Engineer: What surface of the target does the binder cover?

Analyst: The target is a bacterial pentapeptide repeat protein, and the binder, a 90-residue minibinder, lays two helices across its repeat loops. The surface runs from a short helix bearing charged residues and a methionine, over valines, a phenylalanine and asparagines, to a group of tyrosines. The effects we discuss are not measured, but come from evaluating the interface in computationally predicted structures.

Engineer: The target sequence is: MINLRRTALSIILLSSVTSAGFAAAAYNPDQLAEFNRMNVCFGCDLSGATLSGNHSNAVLNSTNLTGSRGMGTFSASNFSGSNLSSANWSESNLSYSQLSYIPLIKTNFTSADLSYTNFEGSNTNDAIFDGANLYGSNISQQQLDNAASYCWATLPNGVKKNC

The starting binder is: GLEQNRRDKKTAQEHYEITEGSLKKYQQNLEDLKQADKEDGDLESKPGKKRKREKALYRLAIANIQAALEEIERHIKKFEKREKELEKQQ

Predicted structure:
């Protein structure tokens, strides 16, 4: 029993090492399970994790979400102090969420609902907002200019960006 | 215009109600953990220490969601003020 667990753990660790090209965002699986149960993960490592389902009003403060995949609803969720760099949150519902003062570098928000979301102070370098709904958000023009693309996004004032 | 502002207010009000529901759920989860502590009697066990950490997480979550409710309420008040302004233009 103990030897089988040590052997299985060693195989998992070797797989992580041999995937050096994707020195993977190796989320903490206990913290992911806890998040799925509690809708709360404060200061967690969820890097590379897939978060799916109904997570309205999730608390993800100070959480490493680099390279994560967000699917479903995260409306009115708090990401303050988190990191969403290189994450794919395309088609997710993030309306009314707190995304202020965090890295959003290369984050994919294609077709996401970001209406009324707070972007104050966030780094949007190379993010993708194509087809996103930014209506009523406070994303600045400078943040949009820093993005890789925002073709067909609904801008904060409700006008659609034409490309 | 006036119609879009009223839709925006209604959407914010619905979001407020959903967020209020989430607050009640987090508060209930915190109370359930407190009750489990009373029934367990061994707060230094592995389950007791886990509940201590989970209670702390829910307390932080409750504070965060209360702040979110205040922000949504500010949006609702802004739409109410804008609605009165637009109604005067009729």
């Amino acid at each position: 029993m103990i030897n089988l667990r040590r052997t299985a753990l060693s195989i998992i660790l070797l797989s992580s090492v041999t995937s050096a090209g994707f020195a993977a965002a190796a989320y903490n699986p206990d913290q992911l399970a806890e998040f799925n149960r509690m809708n709360v993960c404060f200061g967690c490592d969820l890097s590379g994790a897939t978060l799916s389902g109904n997570h309205s009003n999730a608390v993800l403060n100070s959480t490493n979400l680099t390279g994560s995949r967000g699917m479903g609803t995260f409306s009115a969720s708090n990401f303050s102090g988190s990191n969403l760099s290189s994450a794919n949150w395309s088609e997710s519902n993030l309306s009314y969420s707190q995304l202020s003062y965090i890295p959003l570098i290369k984050t994919n928000f294609t077709s996401a609902d970001l209406s009324y979301t707070n972007f104050e102070g966030s780094n949007t370098n190379d993010a993708i907002f194509d087809g996103a709904n930014l209506y009523g958000s406070n994303i600045s023009q400078q943040q949009l200019d820093n993005a890789a693309s925002y073709c067909w996004a609904t801008l904060p004032n409700g006008v659609k960006k034409n490309c | 215009g006036l119609e879009q502002n009223r839709r925006d207010k209604k959407t914010a009000q619905e979001h407020y109600e959903i967020t209020e529901g989430s607050l009640k759920k987090y508060q209930q989860n915190l109370e359930d953990l407190k009750q489990a502590d009373k029934e367990d009697g061994d707060l230094e066990s592995k389950p007791g220490k886990k509940r201590k950490r989970e209670k702390a997480l829910y307390r932080l979550a409750i504070a965060n969601i209360q702040a979110a409710l205040e922000e949504i309420e500010r949006h609702i008040k802004k739409f109410e003020k804008r609605e009165k302004e637009l109604e005067k233009q009729q």

Each design is compared with its parent, the best binder up to that point. What happens with Leu57 to Phe, in the binder's second helix?

Analyst: It is predicted to impair binding, so Leu stays. Leu57 rests against the target's Met38 and Val40, and Phe keeps those contacts while also reaching Phe42. The contacts don't explain the loss, though the rigid ring may fit this hydrophobic patch less comfortably.

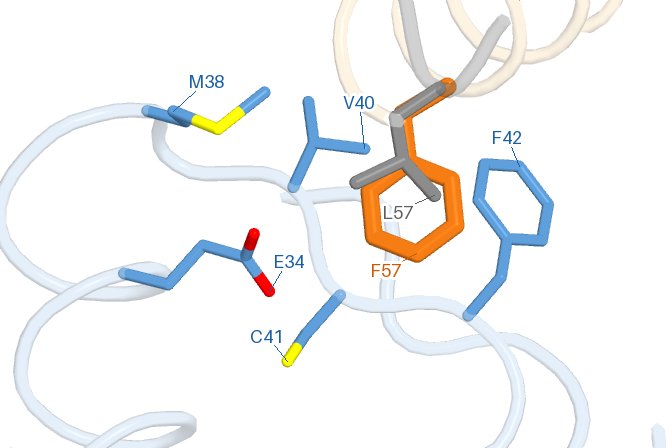
Leu57 to Phe near the target's Met38, Val40 and Phe42, with the old side chain gray, the new one orange and target residues blue. In every panel, a dashed line is a polar contact in that particular model; the description keeps to bonds found in a majority of the models.

Engineer: And Glu54 to Ile, one turn earlier?

Analyst: Computed binding goes down sharply, and the parent stands. Glu54 forms a salt bridge with the target's Arg37 and touches Met38, while lying near the similarly charged Glu34. Of these, Ile keeps only Met38. Smaller contacts shift elsewhere, but the likely cost is placing a branched hydrocarbon beside charged groups that need polar partners or water.

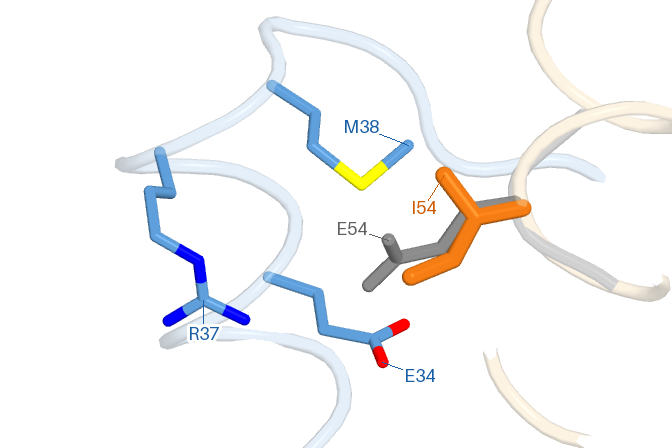
Glu54 to Ile beside the target's Glu34, Arg37 and Met38.

Engineer: What about Tyr26 to Phe, in the first helix?

Analyst: That is predicted to be neutral and is not kept. Tyr26 hydrogen bonds to the target's Asn39 and the backbone of Asn57. Phe, lacking the hydroxyl, gives up those bonds but lies against Asn39 and Val40, while the binder's Leu57 reaches the target's Phe42. Either the new packing compensates or the bonds add little.

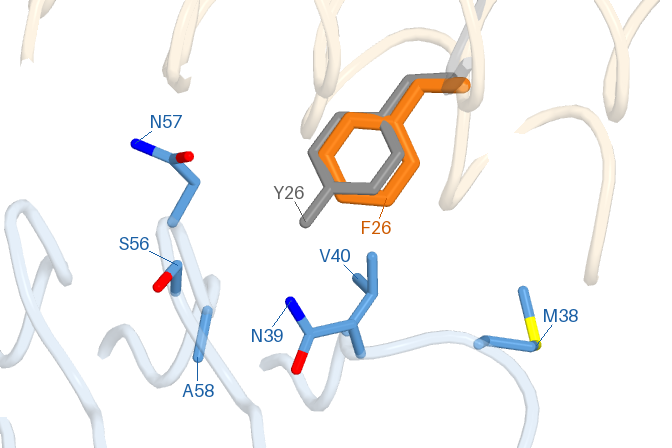
Tyr26 to Phe near the target's Asn39, Val40 and Asn57.

Engineer: And Tyr26 to Asn?

Analyst: Computed binding again holds level, and Tyr remains. The short Asn loses the hydrogen bonds and ring contact, and only grazes the target's Val40. That suggests Tyr26 contributes less to this parent than its contacts imply.

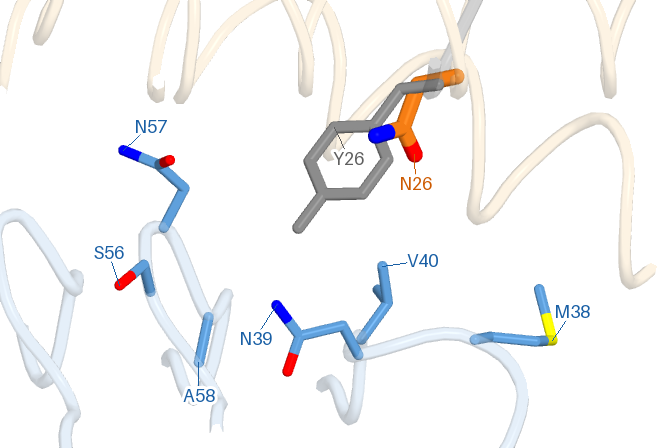
Tyr26 to Asn near the target's Asn39, Val40 and Asn57.

Engineer: What does Phe79 to Lys do, late in the second helix?

Analyst: It is predicted to leave binding about the same, so Phe stays. Phe79 leans on the target's Tyr116, whereas Lys finds no lasting partner. This aromatic contact at the edge of the interface seems dispensable.

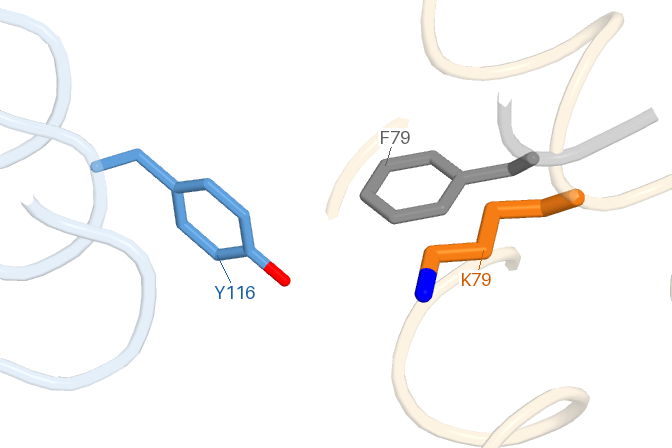
Phe79 to Lys beside the target's Tyr116.

Engineer: How about Asn64 to Ser, midway along that helix?

Analyst: This substitution is predicted to improve binding, and the design becomes the parent. Ser preserves Asn64's hydrogen bond to the target's Asn78 and adds contact with Val59. Farther along, the binder's His75 meets the target's Tyr96. The amide may have been an awkward fit next to the nonpolar valine.

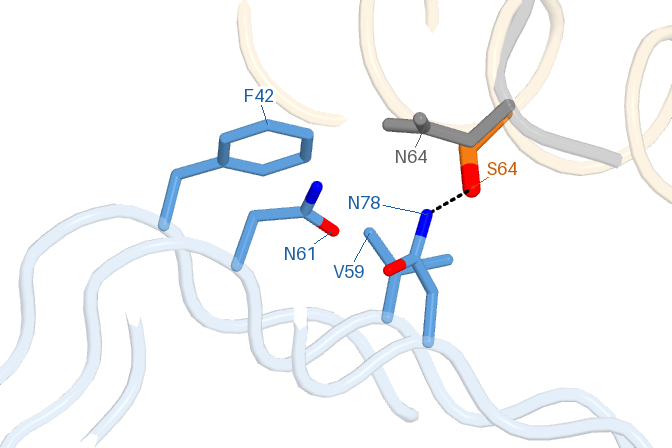
Asn64 to Ser near the target's Val59 and Asn78.

Engineer: What comes of Ser22 to Ala together with Glu54 to Arg?

Analyst: The pair is predicted to be strongly deleterious and is dropped. Ala22, in the first helix, still touches the target's Asn57 but loses Ser's hydrogen bond to it. Arg54 swaps partners, bridging to the target's Glu34 while facing the positive Arg37. The binder's His75 also loses the target's Tyr96. The missing hydrogen bond or the charge reversal could be responsible, and this design can't separate them.

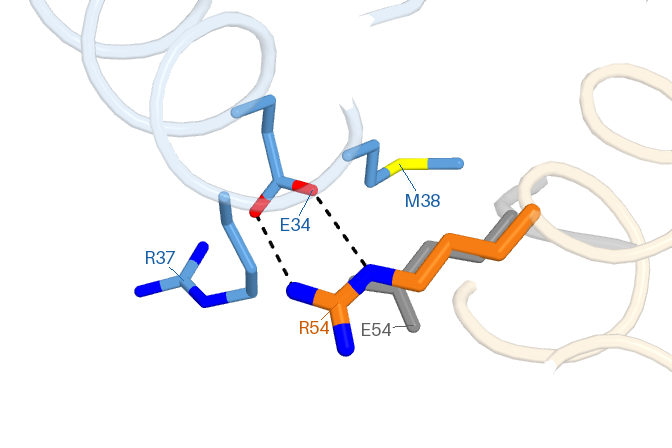
Glu54 to Arg beside the target's Glu34, Arg37 and Met38.

Engineer: And Ala68 to Met, in the second helix?

Analyst: Computed binding goes up, making this the new parent. Ala68 has no consistent contact, while Met extends to the target's Ala76, Ser97 and Gln98. The binder's Ala12 and Ile65 also pick up the target's Tyr96 and Val59, respectively. A long, flexible side chain probably fills space that alanine leaves empty.

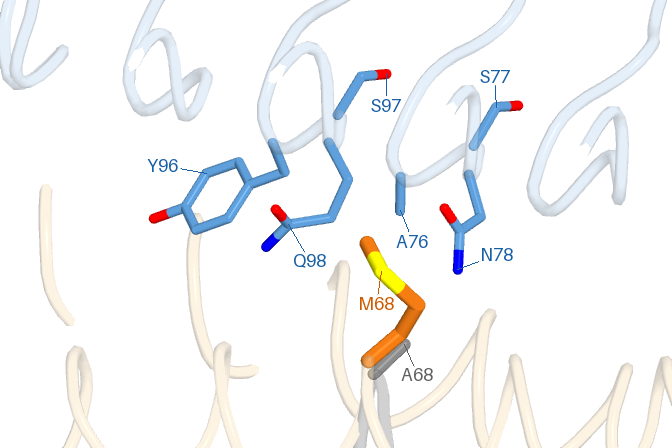
Ala68 to Met near the target's Ala76, Ser97 and Gln98.

Engineer: What about Ser64 to Leu with its neighbor, Ile65 to Ala?

Analyst: Together they are predicted to be beneficial, and both carry forward. Leu64 gives up the hydrogen bond to the target's Asn78 but sits against both that residue and Val59. Ala65 loses Ile's contacts with the target's Asn57 and Val59. Elsewhere, the binder's Tyr26 and Leu57 gain contacts, while its Ala12 and Ala61 lose some. Moving hydrophobic bulk from 65 to 64 may seat the helix better, though neither substitution can be credited alone.

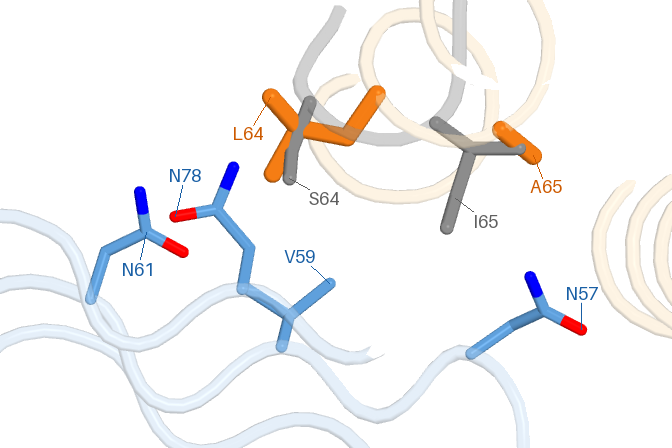
Ser64 to Leu and Ile65 to Ala near the target's Asn57, Val59 and Asn78.

Engineer: Next are Ile18 to Trp and Tyr58 to Trp, one in each helix. How do they fare?

Analyst: They are predicted to impair binding severely, so neither is kept. Ile18 brushes the target's Ser56 and Asn57, and Trp18 only skims Asn57. Trp58 retains Tyr's contact with the target's Met38 and adds Val40, but the binder's Tyr26 loses its packing against the target's Asn39 and Val40. One or both large rings may disturb how the helices sit.

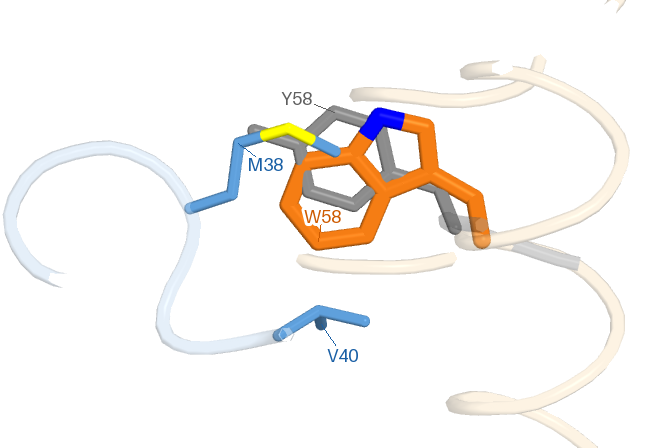
Tyr58 to Trp beside the target's Met38 and Val40.

Engineer: And Leu60 to Phe, in the second helix?

Analyst: No real change in binding is predicted, and Leu stays. Leu60 lies against the target's Phe42, and Phe spreads from there to Val59 and Asn61. There appears to be room for a ring, but the wider contact brings no computed advantage.

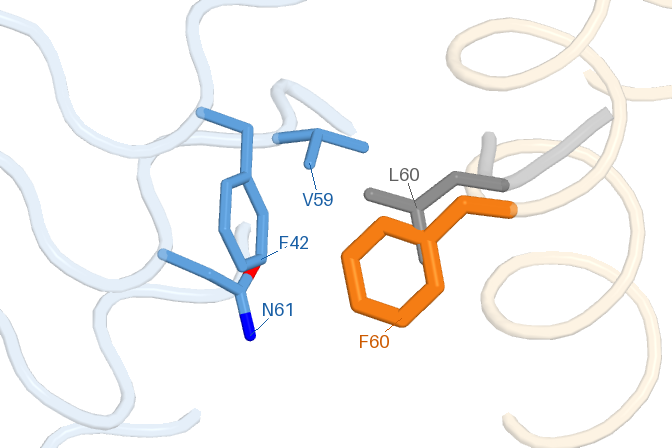
Leu60 to Phe near the target's Phe42, Val59 and Asn61.

Engineer: What about His15 to Val with Lys50 to Glu?

Analyst: The combination is predicted to be neutral, leaving the parent in place. In the first helix, Val15 keeps His's contact with the target's Tyr96 but loses its hydrogen bond to Ser95. In the second, Lys50 sits near the target's positive Arg37, and Glu50 sits near the negative Glu34, trading one repulsion for another. Both effects may be small, or they may cancel.

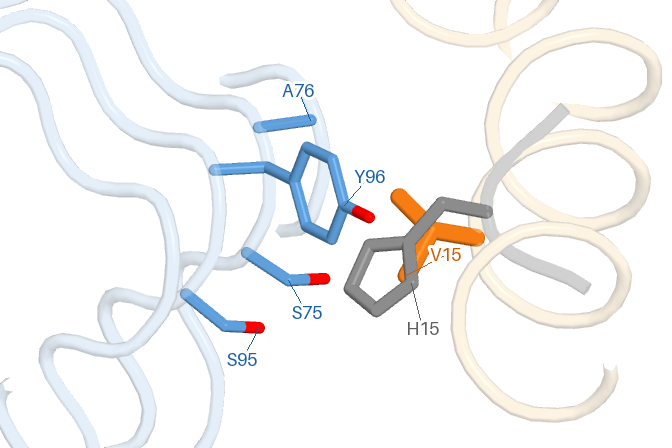
His15 to Val near the target's Ser95 and Tyr96.

Engineer: And Lys50 to Arg by itself?

Analyst: Computed binding hardly moves, so Lys remains. Arg carries the same positive charge near the target's Arg37 and gains no partner, so the electrostatics are presumably much the same.

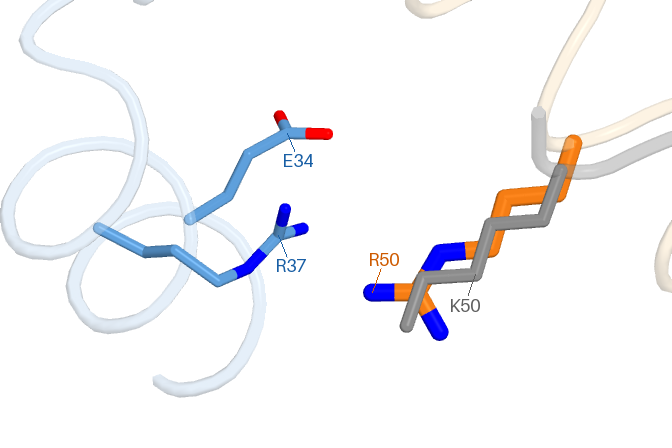
Lys50 to Arg near the target's Glu34 and Arg37.

Engineer: What does Ser22 to Asn do?

Analyst: It is predicted to be neutral and is not adopted. Like Ser, Asn touches and hydrogen bonds to the target's Asn57, and it adds a bond to the backbone of Ser56. Such a bond may simply replace one made with water.

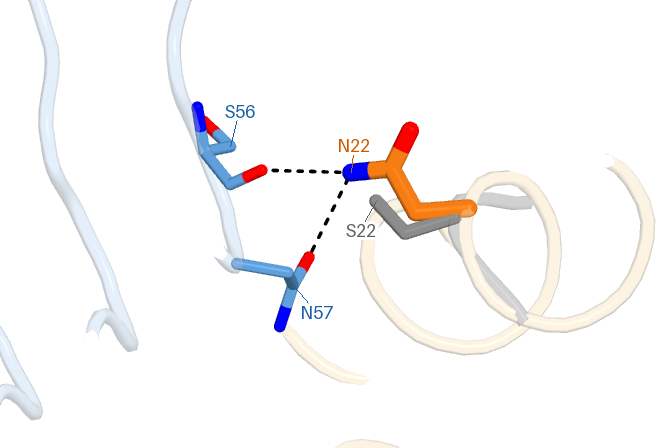
Ser22 to Asn beside the target's Ser56 and Asn57.

Engineer: How about Tyr26 to Asn combined with Met68 to Trp?

Analyst: Computed binding drops steeply, and the parent stands. Asn26 loses Tyr's contacts with the target's Asn39, Val40 and Asn57. Trp68 keeps Met's contact with the target's Ala76 and adds Tyr96, but the binder's Ser22 and Glu71 lose their hydrogen bonds to the target's Asn57 and Gln98, respectively. Asn26 was tolerated earlier, which casts suspicion on the bulky Trp. That was a different parent, however, and Tyr26 may matter more here.

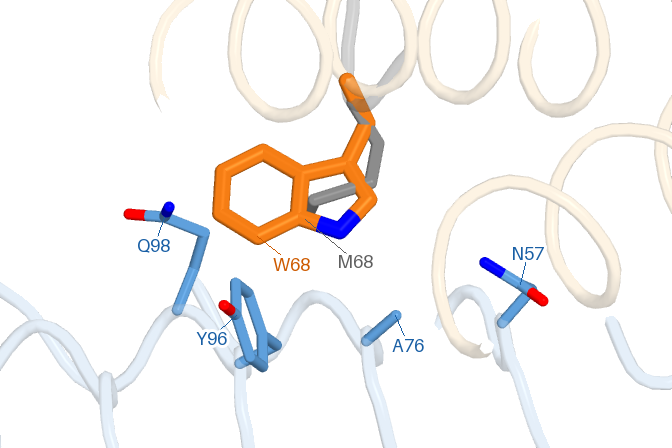
Met68 to Trp near the target's Ala76, Tyr96 and Gln98.

Engineer: And Glu54 to Gln?

Analyst: Binding is predicted to stay about level, so Glu is retained. Gln loses the salt bridge with the target's Arg37, but replaces the repulsion from Glu34 with a hydrogen bond and still touches Met38. The salt bridge thus looks replaceable. Considering Ile and Arg as well, this position seems to suit a polar side chain of glutamate's shape.

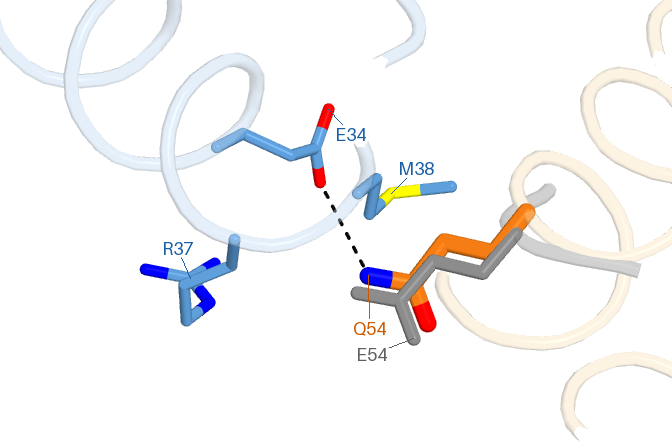
Glu54 to Gln beside the target's Glu34, Arg37 and Met38.

Engineer: Which design is best overall?

Analyst: The one with Leu64, Ala65 and Met68. It is predicted to bind far better than the starting binder, and its interface is modelled with confidence. Its sequence is: GLEQNRRDKKTAQEHYEITEGSLKKYQQNLEDLKQADKEDGDLESKPGKKRKREKALYRLAIALAQAMLEEIERHIKKFEKREKELEKQQ

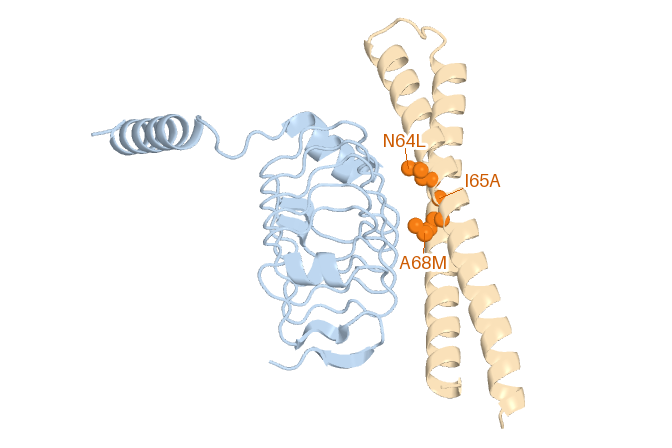
The final complex, with the target pale blue, the binder pale orange and side chains that differ from the start as orange spheres.

Engineer: So what does this target want from a binder?

Analyst: The predictions favor close, mostly nonpolar packing along the middle of the second helix. That means Leu64 against the target's Val59 and Asn78, paired with a small Ala65, and a flexible Met68 over the target's Ala76. The binder's Leu57, Tyr58 and Leu60 cover the target's Met38, Val40 and Phe42, with Leu preferred to Phe at 57. Position 54 favors Glu or Gln, facing the target's Glu34 and Arg37.

In the first helix, the favored design keeps Thr19, Ser22 and Tyr26 hydrogen bonded to the target's Asn57, with Asn an acceptable alternative at 22. Binder positions 15, 50 and 79 look tolerant, as does 26 in the starting binder.

The predictions argue against Ile at 54. They also advise caution with Arg54, Ala22 and Trp at 18, 58 or 68, although those appear only in paired substitutions. Added contacts count only when the side chain fits, and extra bulk alone does not raise computed binding.